User: The target is the lipopolysaccharide export system protein LptA, from Gammaproteobacteria.

Target sequence: MARIRSRMRAMSVPRLLTLLALLQFGAAAQALPSDSDQPIHIQADAAVVDDTRGSSVYTGNVVIDQGTLHIKADEVRILTDENDEVVQIIARNYGSLAHFEQQPKEDEDKVLADATTISYFVQEKKLHLTGSARMRQTLDLFEGELLRYDVGLGILNLDRGADGDRIKMIIHPKDK

Starting minibinder: MSSRRERAYEISRRLIEIAAYPPEERVRALGEFLMELEEDEFMEHIFEMVSMLFGMTEEEIREILRRAQ

Predicted complex (target, then binder):
């Protein structure tokens, strides 16, 4: 009697911790709506839509919002898949830099990026910056001619490019 | 059997990747890719994308294609 109750209590503690771990993974697996599932809002002076190729071009002070994704540029091209879901956004400026913002995950700070050309592969969460590329997250700064960032994996590739200035990085030590 | 949207996306994706190549390889890789697509029904899309991504004129793009032959 006492031995069986003792074992049942001891075995229930390890199983309770296992159930809590599974519940924690289950709650994390019930992730928040991604930006790609949100409505896309586009403001521009003009647009040309090619429905056959799923391609549209927006010009003149273009502003794009989709969830936490925010893009500003002189010109933007958008590609959609067979389900009319956005799969690629390409933003370019001709006098200043195009701008990109996104919050990768609820528990991460925004990624802010500026470049002459910004290419975003929406479903892959991959960001390509070409031309005077700058990226910031928290207080960290990354600069180069070519920057590729996997938003999901947090992998950064930075390159000076042809005849560009050397890459620059400012990384702040964790305070605590 | 690829759809036109899938084709336009793949073309654009490859051009974006090439634009990020090291300088020594970029022009050669673009020329090789353009040769793969010669006489493709997407040539207008291709010229627009190359102009946007590389900042090239149509004349510059045609010169690259000529040199890749």

Advisor: All structures and outcomes here are predicted, and none is measured.

User: The first trial is p.His45Phe. The binder's His45, in helix 3, only grazes target Arg53 and Arg77. Does predicted binding go down?

Advisor: Yes, sharply. The variant has no reliably modelled placement on the target, and the histidine's faint contacts don't explain why. The starting design remains the current lead.

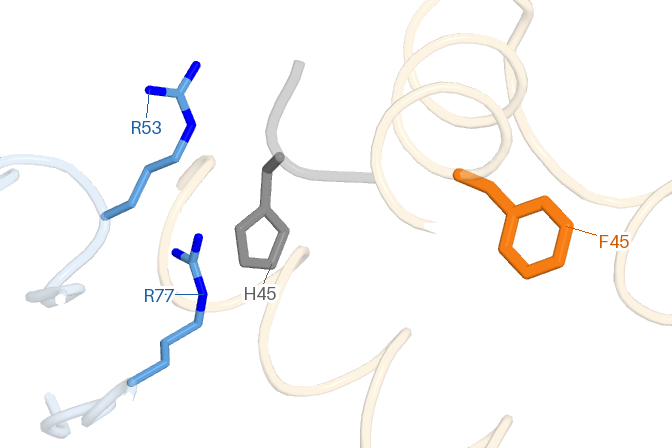
The p.His45Phe variant laid onto the starting pose by target Arg53 and Arg77, with old side chains gray, new ones orange and target residues blue. Each close-up shows one of several predicted models, with close polar atoms joined by dashes; the text counts only contacts that most of the models share.

User: Binder Arg5, in helix 1, forms salt bridges with target Asp51 and Asp84, hydrogen-bonds to Thr80 and the backbones of Asp51 and Asp81, and lies against Arg53 and Gly54. Does p.Arg5Met do anything?

Advisor: Yes, it greatly weakens predicted binding, leaving no dependable arrangement of the complex. Methionine is long but has neither the charge nor the hydrogen-bond donors that these acidic loops probably require. The mutation is dropped.

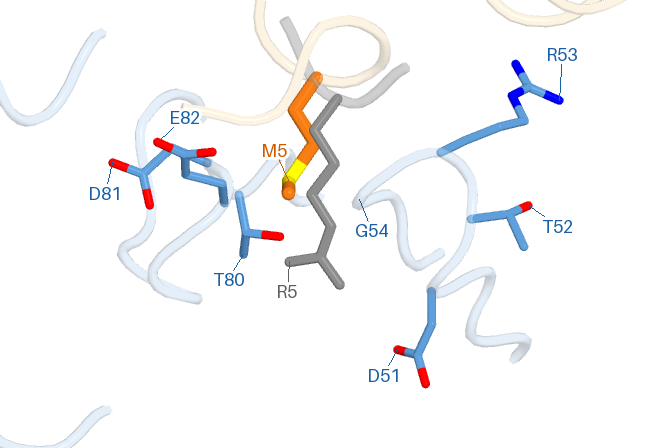
The p.Arg5Met site with target Asp51, Arg53, Thr80 and Asp81.

User: In binder helix 1, Ile16 rests on target Gln88, Ile90, Ser119, Phe121 and His128, while Ala20 just brushes Leu146 and Arg148. Which way does affinity move with p.Ile16Thr/p.Ala20Gln?

Advisor: Far upward, by prediction, making this the current lead. Thr16 stays against the target's Phe121 and His128 and hydrogen-bonds to Gln88. Gln20 reaches target His128, Leu146 and Arg148, and hydrogen-bonds to Thr130, Arg148 and the Leu129 backbone. Elsewhere, binder His45 settles on target Arg53, and binder Leu53 on target Ile90. Polar side chains seem to suit this partly polar strand surface, though neither mutation can be credited alone.

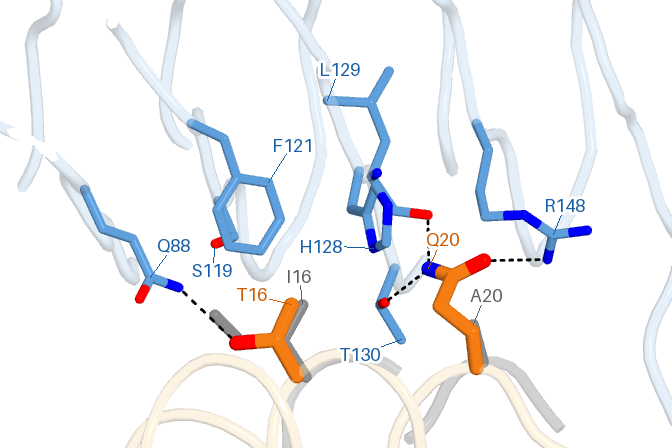
The p.Ile16Thr/p.Ala20Gln sites with target Gln88, Phe121, His128, Leu129, Thr130 and Arg148.

User: Binder Ser12, in helix 1, hydrogen-bonds to target Gln88, and Gln20 has the network just described. Should I worry about p.Ser12Val/p.Gln20Ser?

Advisor: Yes, binding is predicted to worsen greatly, with no trustworthy fit to the target. Valine lacks serine's hydroxyl, and serine is probably too short to reach glutamine's partners. Either could be responsible, and both are discarded.

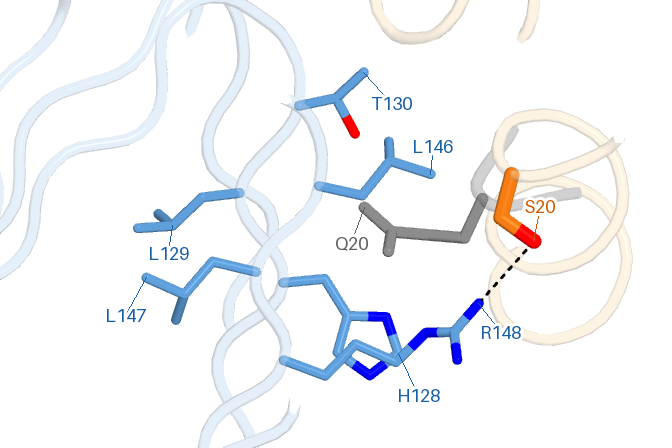
The p.Gln20Ser site with target His128, Leu129, Thr130, Leu146 and Arg148.

User: Is p.Ser12Gly/p.Arg26Lys a weaker or stronger partner? Binder Ser12 has its bond to target Gln88, and binder Arg26, in helix 2, skims target Leu146.

Advisor: Much weaker, the prediction suggests, so the current lead stands. Gly12 hardly meets Gln88, and Lys26 has no lasting target contact. Binder Arg5 also loses its bond to target Thr80, and binder Gln20 its contact with target His128. Losing the hydroxyl is a plausible cause, as is glycine's tendency to loosen helices, but position 12 is not changed alone.

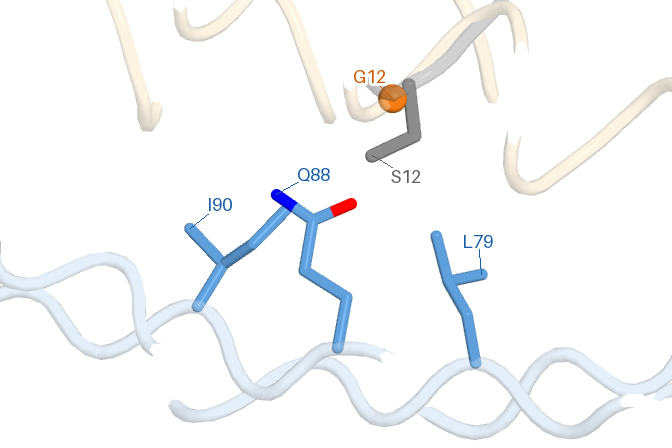
The p.Ser12Gly site with target Leu79, Gln88 and Ile90.

User: Binder Arg13, in helix 1, leans on target Phe121 and forms a salt bridge with Glu124. Does binding fall after p.Arg13Lys?

Advisor: No, predicted binding stays about level, and the lysine is not kept. It retains the Phe121 contact without the salt bridge, suggesting that the bridge adds little and either long side chain can cover the ring.

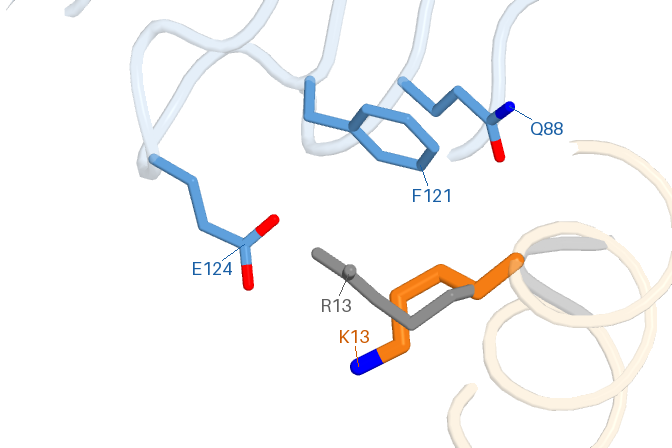
The p.Arg13Lys site with target Gln88, Phe121 and Glu124.

User: Binder Leu53, in helix 3, sits against target Ile90. Does p.Leu53Phe affect binding at all?

Advisor: Yes, it is predicted to weaken it, so leucine stays. Phe53 touches the same Ile90, so the contacts don't account for the loss. Leucine's shape may simply fit better than a rigid ring.

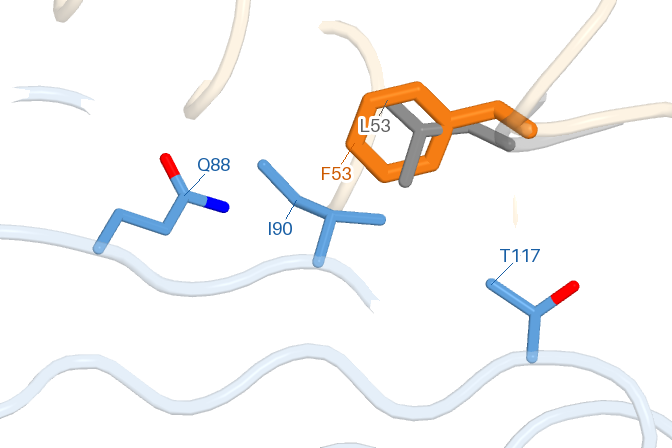
The p.Leu53Phe site with target Gln88, Ile90 and Thr117.

User: In the current lead, binder His45 rests on target Arg53. Which direction does affinity take with p.His45Phe this time?

Advisor: Upward in the prediction, and this becomes the current lead. Phe45 lies against target Arg53, Arg77 and Leu79, where a nonpolar ring plausibly suits the leucine and the arginines' hydrocarbon stems. The same mutation fares very badly in the starting design, so its effect appears to depend on having Thr16 and Gln20, though the contacts don't show why.

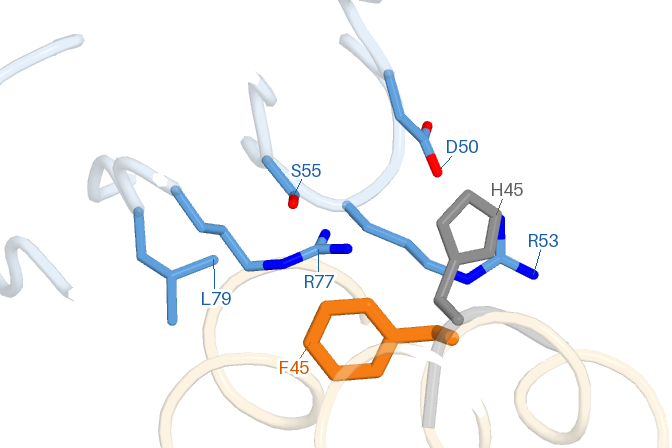
The p.His45Phe site with target Arg53, Arg77 and Leu79.

User: Binder Val50, in helix 3, has no consistent contact with the target. Is p.Val50Ala cause for concern?

Advisor: No, it seems to leave predicted binding alone, and it is not adopted. Ala50 also stays clear of the target, which probably explains the tolerance. Nearby, binder Met52 gains a backbone hydrogen bond to target Thr117 and stops pressing on Arg92.

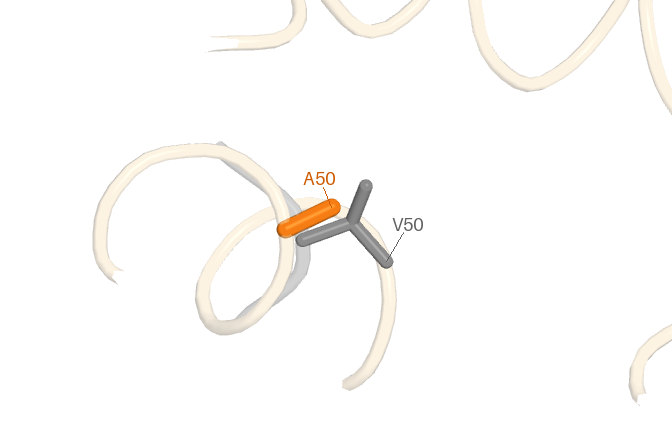
The p.Val50Ala site, with no target residue close enough to draw.

User: Binder Tyr9, in helix 1, lies across target Val87, Gln88 and Phe121. Does p.Tyr9His make a weaker or stronger partner?

Advisor: Weaker, as modelled, so tyrosine stays. His9 keeps target Val87, meets Asp81 and hydrogen-bonds to the Thr80 backbone, but leaves Gln88 and Phe121. Among other shifts, binder Arg4 comes close to the like-charged target Arg53, and binder Ala8 loses contact with it. The new bond apparently cannot replace the larger ring's coverage.

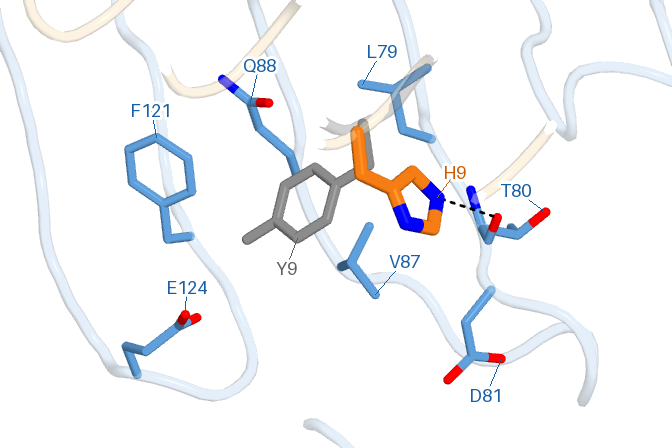
The p.Tyr9His site with target Thr80, Asp81, Val87, Gln88 and Phe121.

User: Binder Ala8, in helix 1, touches target Arg53, and binder Met49, in helix 3, touches target Arg77 and Ile90. Does binding drop after p.Ala8Phe/p.Met49Val?

Advisor: No, it is predicted to stay roughly level, and neither mutation is carried forward. Phe8 still meets Arg53, while the shorter Val49 keeps only Arg77. Binder Glu44 gains a salt bridge with target Arg53, whereas binder Glu41 and Phe42 lose their hold on it. These and other gains and losses may cancel.

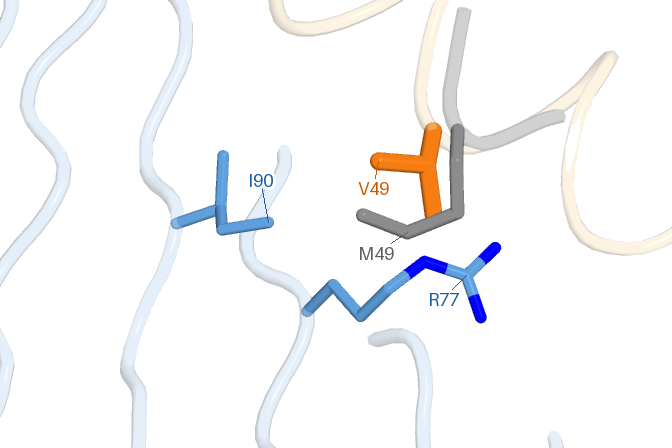
The p.Met49Val site with target Arg77 and Ile90.

User: Back to binder Tyr9, over target Val87, Gln88 and Phe121. Does p.Tyr9Thr change anything?

Advisor: Yes, predicted binding weakens greatly, and the mutation is set aside. Thr9 scarcely reaches Val87, and binder Arg5 loses its salt bridge to target Asp51 and its bond to Thr80. With the histidine result, this suggests that a large ring both covers this patch and helps seat helix 1.

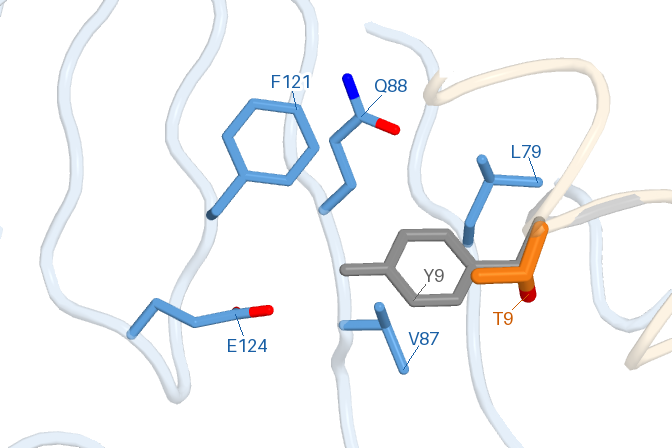
The p.Tyr9Thr site with target Val87, Gln88 and Phe121.

User: In the current lead, binder Arg13 contacts only target Phe121. Where does affinity go with p.Arg13Lys now?

Advisor: Essentially nowhere, by prediction, so arginine stays. Lys13 again rests on Phe121, presumably offering a similar hydrocarbon stem.

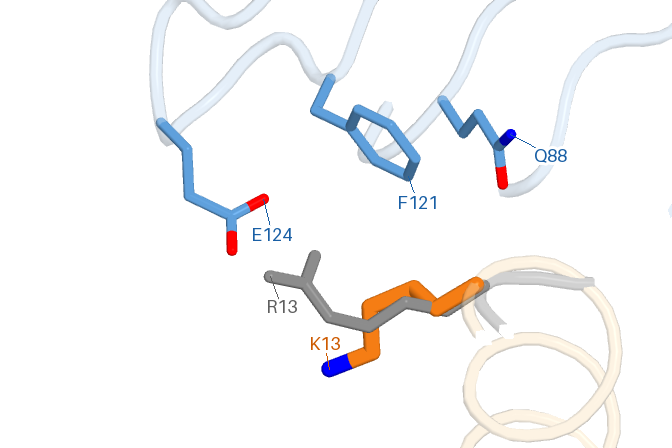
The p.Arg13Lys site beside target Gln88, Phe121 and Glu124.

User: Binder Ser2, at the start of helix 1, makes no regular target contact, and Arg13 lies on target Phe121. Should p.Ser2Ile/p.Arg13Lys worry me?

Advisor: No, predicted binding is about unchanged, and the current lead holds. Lys13 keeps Phe121, and Ile2 finds no stable partner, so its added hydrophobic surface probably goes unused.

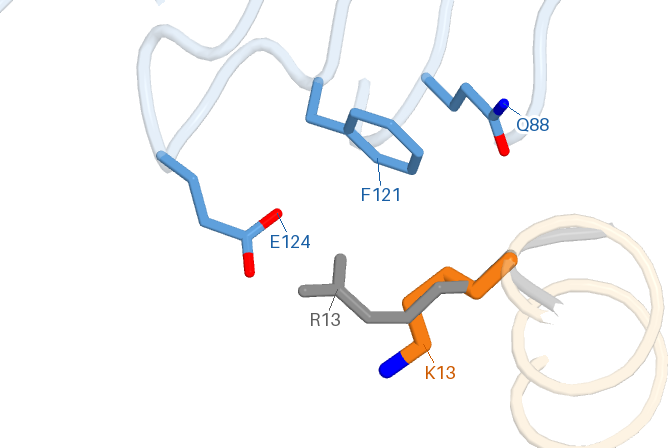
The p.Arg13Lys site of the double variant, with target Gln88, Phe121 and Glu124.

User: In binder helix 3, Phe42 rests on target Arg53, and Leu53 on target Ile90. Is p.Phe42Ile/p.Leu53Met a weaker or stronger partner?

Advisor: Weaker, according to the prediction, so neither is kept. Ile42 only grazes Arg53, while Met53 still meets Ile90. Losing the ring against the arginine may matter, but phenylalanine at binder position 53 also keeps Ile90 and fares worse, so methionine could share the blame.

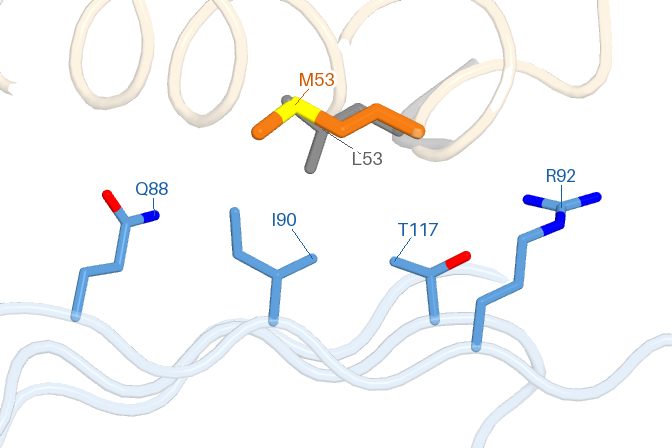
The p.Leu53Met site with target Gln88, Ile90, Arg92 and Thr117.

User: Which design is best overall, and what does this target want?

Advisor: The best carries p.Ile16Thr/p.Ala20Gln/p.His45Phe. It is predicted to bind far better than the starting design, with a confidently modelled interface.

Final sequence: MSSRRERAYEISRRLTEIAQYPPEERVRALGEFLMELEEDEFMEFIFEMVSMLFGMTEEEIREILRRAQ

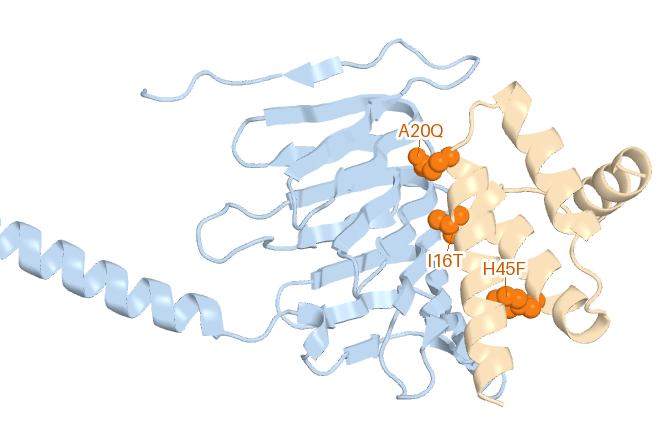
The whole final complex, with the target pale blue, the binder pale orange and side chains that differ from the start as orange spheres.

On binder helix 1, the predictions favor Arg5 for the target's acidic loops and a large ring, Tyr9, over target Val87, Gln88 and Phe121. They favor small hydroxyl side chains at binder positions 12 and 16 for target Gln88, and the long, polar Gln20 for target Thr130 and Arg148, although these are tested only in paired mutations.

On binder helix 3, they favor Phe45 against target Arg53, Arg77 and Leu79, provided Thr16 and Gln20 are present, along with Leu53 on target Ile90 and possibly Phe42 on target Arg53. Binder Glu48, salt-bridged to target Arg77, and Met52, spread from target Glu75 to Arg92, also carry the modelled interface but are untested. Binder positions 2, 13 and 50 tolerate the substitutions tried.

The predictions argue against removing the binder's charge at position 5, shrinking the ring at 9, enlarging the leucine at 53 and, less certainly, losing the hydroxyl at 12 or shortening the glutamine at 20.